# Editing a nanobody against an HxlR-type helix-turn-helix protein

A largely helical surface that mixes acidic, basic and aromatic side chains poses a chemical problem: a binder must cover the nonpolar parts while compensating the polar groups for the water they lose. The target here is an HTH hxlR-type domain-containing protein from Pseudomonadota, and the binder is a 126-residue nanobody. All structures and binding changes come from a computer model's assessment of predicted interfaces, and none is measured.

Target sequence: MQRKRLGEDPCPIARSLDVIGDWWSLLIVREAMQGTCRFSDFQQHLGLARNILSTRLRKLVEQGVLETQPSAERGDHKEYHLTAKGRGLDPVLRALYAWGKEHLFAEA

Starting nanobody: QVQLVESGGGLVQAGGSLRLSCAASGRDVNRLTFGWFRQAPGKEREIVGAIIGHGYDSYYADSVRGRVTISRDYAQNTVYLQMNSLKPEDTAVYYCAATNSKDYGGYKKPSDYQYWGQGTQVTVSS

Here is the predicted structure of the unmutated complex.
């Protein structure tokens, strides 16, 4: 008996994790919230290997979290921008920040 | 090269409100940590507040807590300091400051910041 993929799970949390449940997807979205839009800038800011970043960006575009646009300044390069669906992750990022701040830092 | 230009200072009556703006230009300015500082005559430069935690958190000094709000407009690369219920003791030159910081760290001291604006005067009359 094979387990179904998370993207087919009836639980909305499981479906969400199929999209954002890796180490990097939400950090990429956080960068995009701050205006990061070019591949090289995501790479520099996050320190990801090129192949990992490429795979994650492609997935986020396929899932409708990001969309691509031609660069106004560098016409031969793509820009990655948040969609309305992607912007809907802002409350998730805020909750992660609050939880991490509360539980994952040593108090003085 | 990061440049910061404050604006919006002026004369305001006690109890009034004022919004200061800090226009940032340069590489990756939307990722910077921003602080607002003030220096009253004869006093040292002191923090008013800061946007920290990748924009998800803010710090405010006790002397202004509940009276100020820091916000930012990523599209215009501008940081705002909204000041309400102004008092004569809020009279000072106000400075926008920024630093390259991805994580929590020092943000309360002037020495924590790499880039500074020239300041804008706020005068609160009684």
């Amino acid at each position: 008996m094979q387990r179904k993929r998370l993207g087919e799970d009836p639980c909305p949390i499981a479906r969400s994790l199929d999209v954002i449940g890796d180490w990097w997807s939400l950090l990429i979205v956080r960068e995009a919230m701050q205006g990061t839009c070019r591949f090289s800038d995501f790479q520099q800011h996050l320190g990801l290997a090129r192949n990992i970043l490429s795979t994650r960006l492609r997935k986020l575009v396929e899932q409708g979290v990001l969309e691509t646009q031609p660069s106004a300044e560098r016409g031969d390069h793509k820009e990655y921008h948040l969609t309305a669906k992607g912007r809907g992750l802002d409350p998730v990022l805020r909750a992660l920040y609050a939880w991490g701040k509360e539980h994952l830092f040593a108090e003085a | 090269q990061v440049q910061l230009v404050e604006s919006g200072g002026g004369l305001v009556q006690a109890g009034g409100s004022l919004r200061l703006s800090c226009a940032a230009s340069g590489r990756d300015v939307n990722r910077l940590t921003f602080g607002w500082f003030r220096q009253a005559p004869g006093k040292e430069r002191e923090i008013v507040g800061a946007i920290i935690g990748h924009g998800y958190d803010s710090y405010y000094a006790d002397s202004v807590r509940g009276r100020v709000t820091i916000s930012r407009d990523y599209a215009q690369n501008t940081v705002y300091l909204q000041m309400n219920s102004l008092k004569p003791e809020d009279t000072a030159v106000y400075y926008c400051a920024a630093t390259n910081s991805k994580d929590y760290g020092g943000y309360k001291k002037p020495s924590d910041y790499q880039y500074w604006g020239q300041g804008t005067q706020v005068t609160v009359s009684s």

Numbering runs sequentially along each chain, without an antibody scheme. Every edit is to the nanobody, and each variant is built from and compared with the working design, the best so far.

## 1. Positions 31 and 104

Changing arginine 31 to tyrosine in CDR1 and tyrosine 104 to leucine in CDR3 is predicted to strengthen binding. Arg31 forms a salt bridge with target Glu31 and a hydrogen bond to target His45, whereas the new ring simply packs against both. Leu104 keeps contact with target Phe105 but loses target Tyr97. Elsewhere, binder Arg27 gains a salt bridge to target Asp41, and binder Tyr56 a hydrogen bond to target Asp90. Better packing and these new bonds may outweigh the losses. Both edits carry forward.

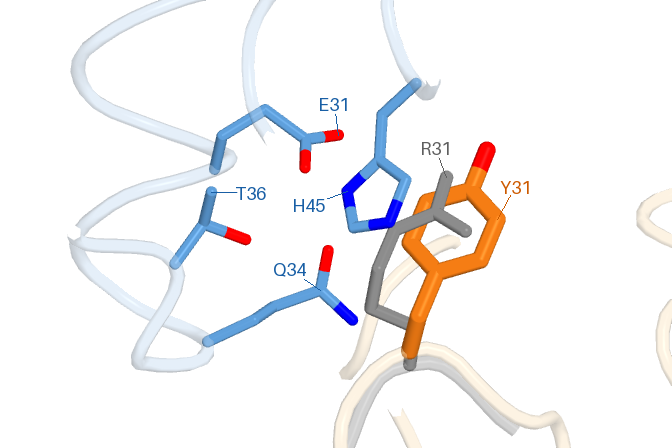
Arginine 31 to tyrosine near target Glu31 and His45, with the old side chain gray, the new one orange and target residues blue. The close-ups each come from a single predicted structure, whose polar contacts are dashed; the discussion ignores those that don't recur across predictions.

## 2. Positions 28, 53 and 104

This variant takes aspartate 28 to glycine, glycine 53 to methionine and leucine 104 to proline, and is predicted to weaken binding greatly. The model finds no reliable placement for it. Glycine cannot reproduce Asp28's hydrogen bond to target His45, methionine adds bulk to CDR2, and proline constrains the CDR3 backbone. Any of these could be responsible.

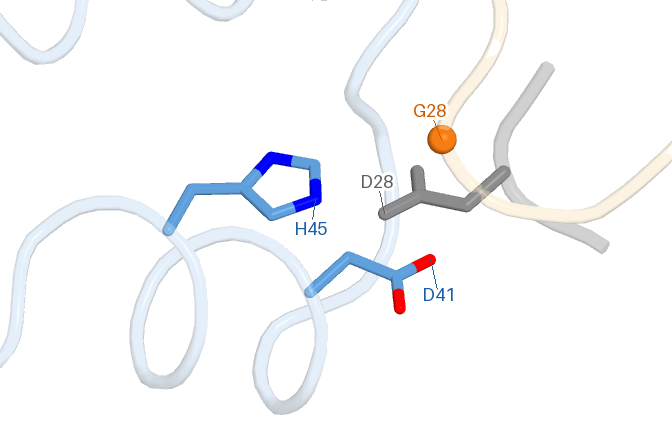
Aspartate 28 to glycine beside target Asp41 and His45.

## 3. Positions 53, 55 and 56

Editing glycine 53 to serine, glycine 55 to isoleucine and tyrosine 56 to phenylalanine, all in CDR2, is predicted to weaken binding sharply. The complex becomes uncertain. Phenylalanine lacks the hydroxyl that Tyr56 can offer target Asp90. The glycines only graze the target, but may permit backbone angles that seat the tyrosine.

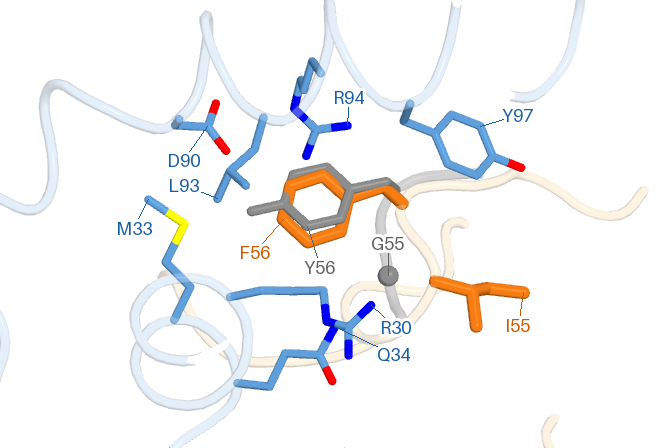
Tyrosine 56 to phenylalanine and glycine 55 to isoleucine near target Gln34, Asp90, Arg94 and Tyr97.

## 4. Positions 54, 55, 56 and 104

With histidine 54 to serine, glycine 55 to histidine, tyrosine 56 to tryptophan and leucine 104 to tyrosine, predicted binding weakens severely. No dependable arrangement emerges. Serine is probably too short to cover target Arg30 and Gln34 as His54 does, and tryptophan may fit poorly where Tyr56 meets target Leu93, Arg94 and Tyr97.

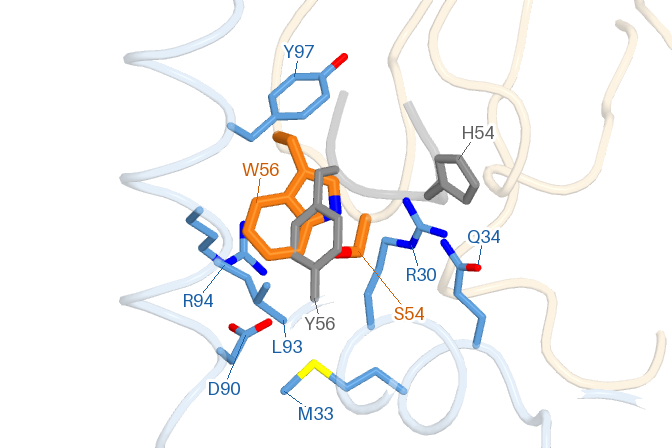
Tyrosine 56 to tryptophan and histidine 54 to serine near target Arg30, Gln34, Leu93 and Tyr97.

## 5. Positions 56 and 57

Pairing tyrosine 56 to tryptophan with aspartate 57 to alanine is predicted to weaken binding drastically. The nanobody's position is left unresolved. Asp57 hydrogen-bonds to target Tyr97 and forms a salt bridge with target Lys101, and a methyl group can do neither. That loss cannot be separated from the effect of the larger ring.

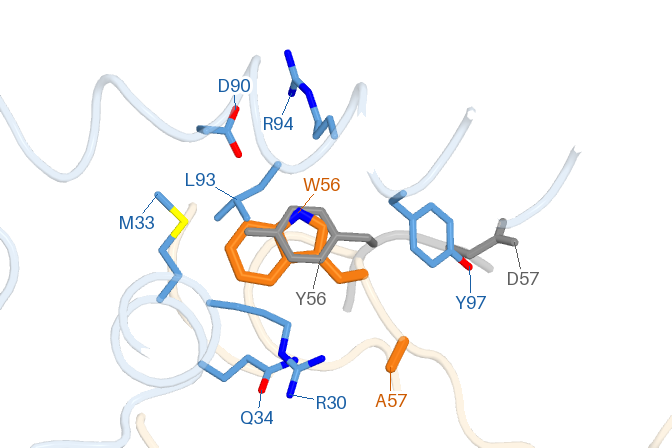
Tyrosine 56 to tryptophan and aspartate 57 to alanine near target Asp90, Arg94 and Tyr97.

## 6. Positions 33, 54 and 100

Together, threonine 33 to glutamate, histidine 54 to tyrosine and asparagine 100 to serine are predicted to strengthen binding. Like histidine, Tyr54 packs against target Arg30 and Gln34. It adds a hydrogen bond to Arg30, and its bond with Gln34 now involves the backbone. Binder Leu104 also reaches target Tyr97. Positions 33 and 100 make no lasting contact but could shape the loops, so the tyrosine cannot take sole credit. All three edits join the working design.

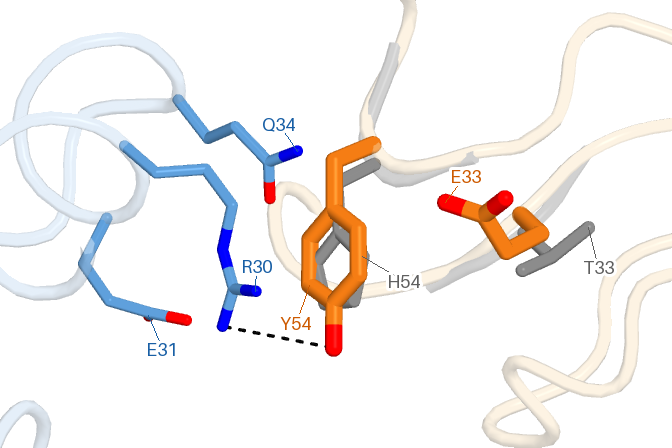
Histidine 54 to tyrosine and threonine 33 to glutamate, with target Arg30, Glu31 and Gln34.

## 7. Positions 31, 54, 104 and 106

The combination of tyrosine 31 to arginine, tyrosine 54 to histidine, leucine 104 to phenylalanine and glycine 106 to alanine is predicted to weaken binding. Arg31 restores the salt bridge with target Glu31 but does not pack against it. His54 loses the hydrogen bond to target Arg30, Phe104 touches target Tyr97 without Phe105, and position 106 stays clear of the target. The recovered charge pair appears insufficient to offset these losses.

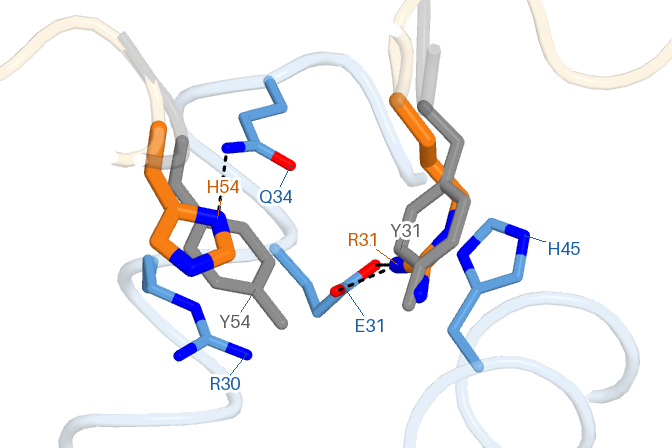
Tyrosine 54 to histidine and tyrosine 31 to arginine near target Arg30, Glu31, Gln34 and His45.

## 8. Positions 28 and 31

Changing aspartate 28 to serine and tyrosine 31 to arginine is predicted to weaken binding by a wide margin. Serine relieves the like-charge approach to target Asp41 but abandons target His45, while Arg31 touches His45 without bridging to target Glu31. Binder Tyr54 and framework Tyr74 stop packing on target Gln34, and binder Asp57 loses its hydrogen bond to target Tyr97. Such scattered losses suggest that CDR1 helps position the whole nanobody.

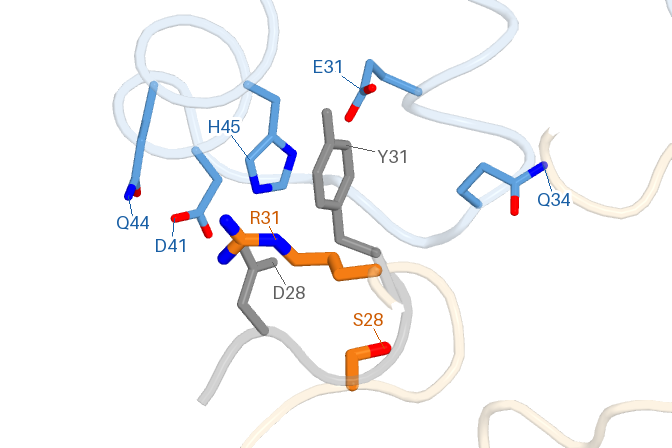
Tyrosine 31 to arginine and aspartate 28 to serine near target Glu31, Asp41 and His45.

## 9. Positions 28, 58 and 109

Aspartate 28 to glutamate, serine 58 to threonine and lysine 109 to arginine leave predicted binding essentially unchanged. The longer acid still hydrogen-bonds to target His45 and remains near target Asp41, while the other two positions form no steady contact. Binder Tyr31 gains contacts with target Glu31 and Gln34 as binder Leu104 leaves target Tyr97, perhaps an even trade. The edits are not kept.

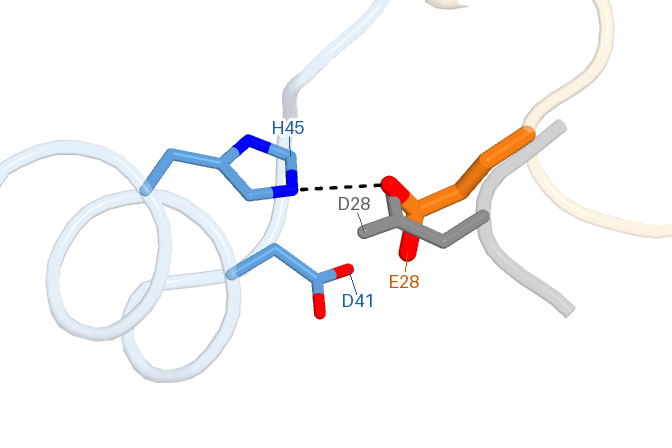
Aspartate 28 to glutamate beside target Asp41 and His45.

## 10. Positions 53, 55 and 56

Taking glycine 53 to tyrosine, glycine 55 to alanine and tyrosine 56 to phenylalanine is predicted to weaken binding. Tyr53 packs against target Tyr97, so bulk can fit here, although binder Leu104 loses that same partner. Ala55 barely reaches the target. Phe56 keeps its predecessor's packing and adds target Arg30, but forfeits the hydrogen bond to target Asp90. The extra packing may not repay that bond or the glycines' flexibility.

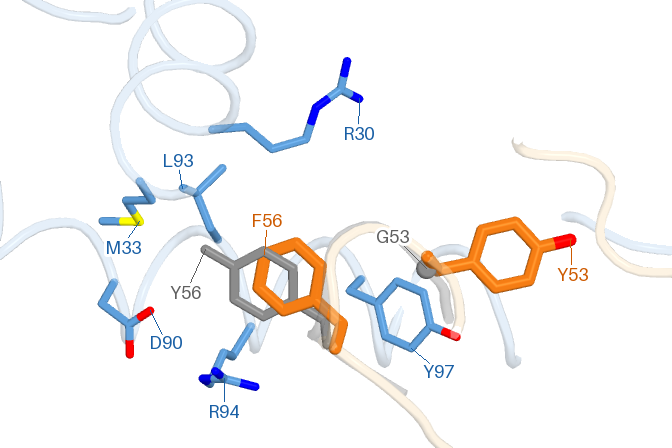
Tyrosine 56 to phenylalanine and glycine 53 to tyrosine near target Arg30, Asp90 and Tyr97.

## 11. Positions 30, 54 and 57

Asparagine 30 to tryptophan, tyrosine 54 to serine and aspartate 57 to phenylalanine are jointly predicted to weaken binding greatly. The model cannot dock this variant with confidence. The edits remove the ring lying against target Arg30 and the charge paired with target Lys101. They also put a large group where binder Asn30 only brushes target Gln34.

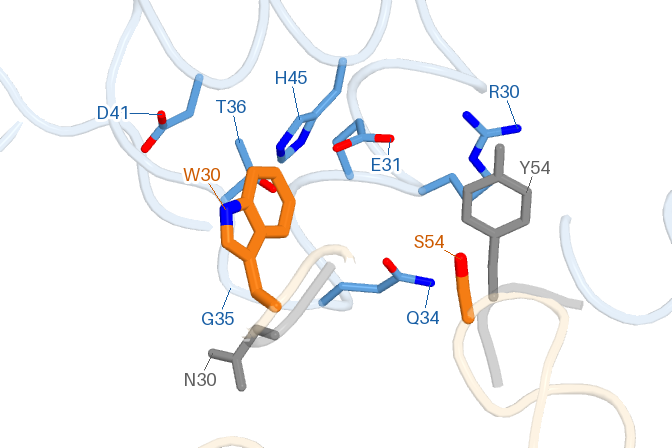
Tyrosine 54 to serine and asparagine 30 to tryptophan, overlaid on the working design's pose near target Arg30 and Gln34.

## 12. Positions 30, 31 and 53

After asparagine 30 to lysine, tyrosine 31 to glutamine and glycine 53 to arginine, predicted binding weakens steeply. No trustworthy complex is obtained. Glutamine lacks the flat face that Tyr31 presents to target Glu31 and His45. The added positive charges may also suit poorly a site containing target Arg30, Arg94 and Lys101.

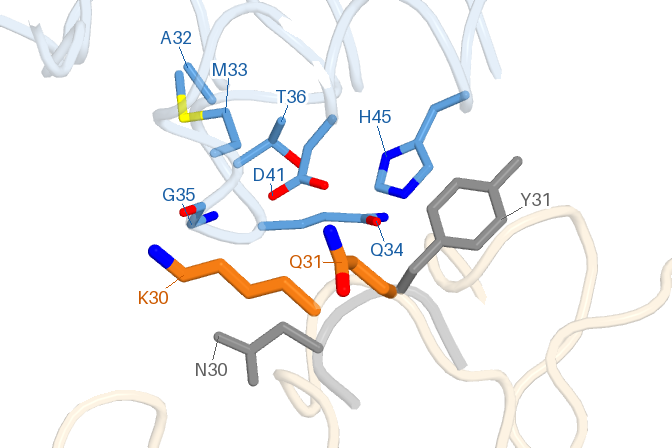
Tyrosine 31 to glutamine and asparagine 30 to lysine, overlaid on the working design's pose near target Gln34 and His45.

## 13. Positions 28, 31, 54 and 57

Changing aspartate 28 to leucine, tyrosine 31 to phenylalanine, tyrosine 54 to arginine and aspartate 57 to isoleucine is predicted to weaken binding severely. The binding mode is undetermined. Hydrocarbon side chains replace the acids that engage target His45 and Lys101, and Arg54 would bring like charge toward target Arg30. Amid these changes, Phe31 cannot be judged.

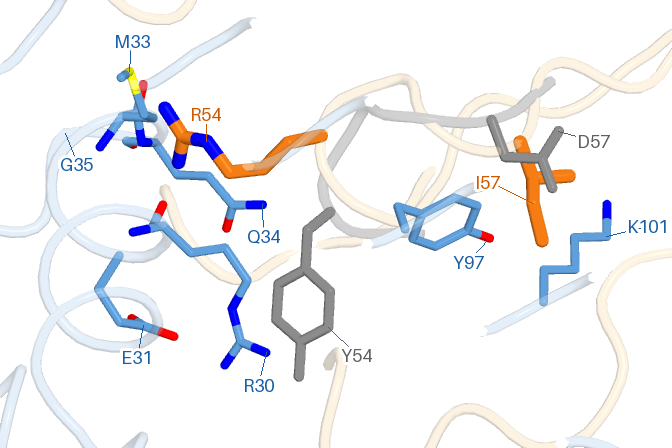
Tyrosine 54 to arginine and aspartate 57 to isoleucine, overlaid on the working design's pose near target Arg30, Tyr97 and Lys101.

## 14. Positions 28, 34, 54 and 109

A variant with aspartate 28 to glutamate, phenylalanine 34 to methionine, tyrosine 54 to histidine and lysine 109 to arginine is predicted to strengthen binding. Glu28 keeps the hydrogen bond to target His45 and packs against target Asp41 despite their shared charge. His54 gives up the hydrogen bond to target Arg30 but still covers it and target Gln34, which binder Tyr31 now also touches. Met34 and Arg109 have no steady target contact. The contacts do not clearly explain the gain, and Glu28 and Arg109 also appear in the neutral variant 9. All four edits carry forward.

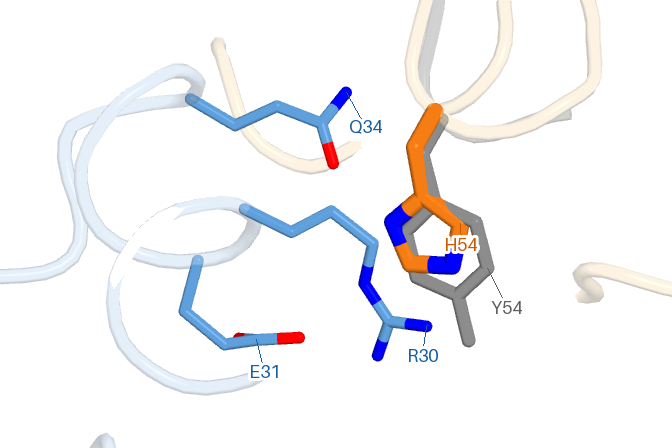
Tyrosine 54 to histidine beside target Arg30, Glu31 and Gln34.

## 15. Positions 28 and 31

Reverting glutamate 28 to aspartate and tyrosine 31 to arginine is predicted to weaken binding. Asp28 still hydrogen-bonds to target His45 but no longer meets target Asp41. Arg31 bridges to target Glu31 and touches His45, whereas tyrosine hydrogen-bonds to Glu31 and lies across it, Gln34 and His45. With variants 1, 7 and 8, this suggests that broad ring contact is worth more here than a salt bridge.

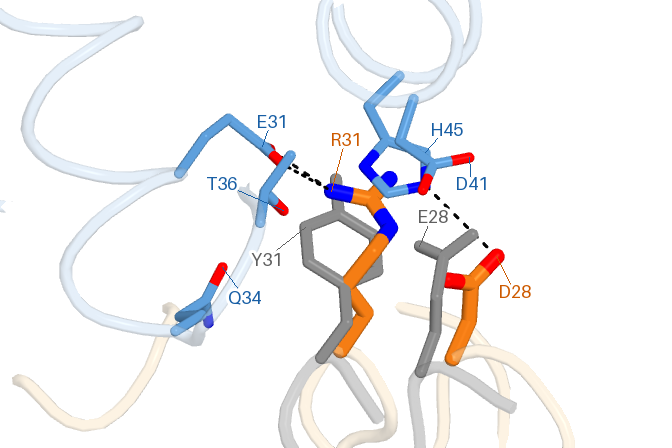
Tyrosine 31 to arginine and glutamate 28 to aspartate near target Glu31, Gln34, Asp41 and His45.

## 16. Positions 53 and 57

Glycine 53 to valine with aspartate 57 to arginine is predicted to weaken binding sharply. The model settles on no credible orientation. Reversing the charge at 57 would turn attraction to target Lys101 into repulsion, and branched valine may strain CDR2.

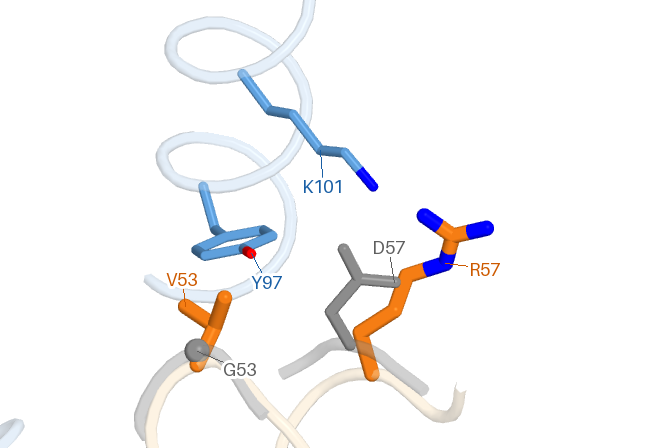
Aspartate 57 to arginine and glycine 53 to valine, overlaid on the working design's pose near target Tyr97 and Lys101.

## 17. Positions 56 and 104

Editing tyrosine 56 to methionine and leucine 104 to tryptophan is predicted to weaken binding greatly. Met56 still packs against target Leu93, Arg94 and Tyr97 and gains a backbone hydrogen bond with Arg94, but loses target Asp90 entirely. Trp104 keeps Tyr97 and adds target Lys101. Losing the rigid ring and its hydroxyl plausibly matters, though the tryptophan may share responsibility.

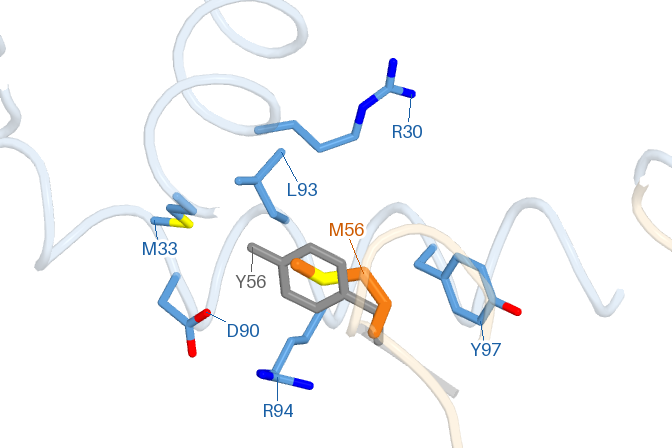
Tyrosine 56 to methionine among target Asp90, Leu93, Arg94 and Tyr97.

## The final design and the site's preferences

Variant 14 is the best overall and is predicted to bind far more strongly than the start, with moderate confidence in its modelled interface. It differs from the start by Glu28, Tyr31, Glu33, Met34, Ser100, Leu104 and Arg109.

Final nanobody: QVQLVESGGGLVQAGGSLRLSCAASGREVNYLEMGWFRQAPGKEREIVGAIIGHGYDSYYADSVRGRVTISRDYAQNTVYLQMNSLKPEDTAVYYCAATSSKDLGGYKRPSDYQYWGQGTQVTVSS

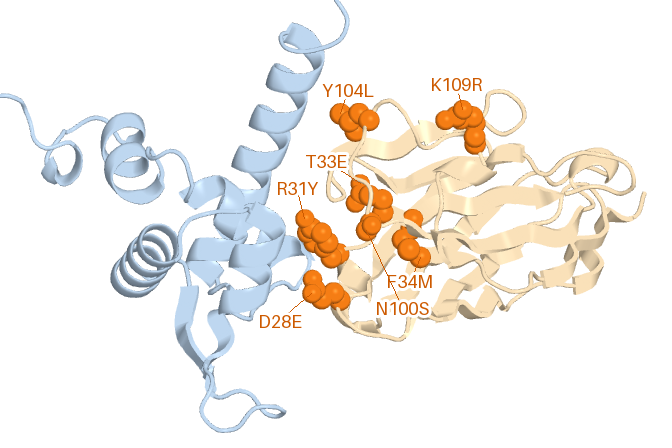
The final complex, with the target pale blue, the nanobody pale orange and side chains that differ from the start as orange spheres.

Because no edit is tested alone, the site's preferences are inferences. In CDR2, the predictions favor Tyr56, with its ring against target Leu93, Arg94 and Tyr97 and a hydrogen bond to Asp90, and Asp57, facing target Tyr97 and Lys101. Position 54 suits histidine or tyrosine across target Arg30 and Gln34.

In CDR1, they favor an acid at 28 to hydrogen-bond with target His45, and tyrosine over arginine at 31. Binder Arg27 pairs with target Asp41, while binder Tyr74 and Lys102 meet target Gln34, though none of these is varied. In CDR3, leucine at 104 beside target Tyr97 is preferred to larger rings or proline.

The predictions argue against removing the acid at 28 or 57, replacing Tyr56, putting serine or arginine at 54, or substituting the glycines at 53 and 55.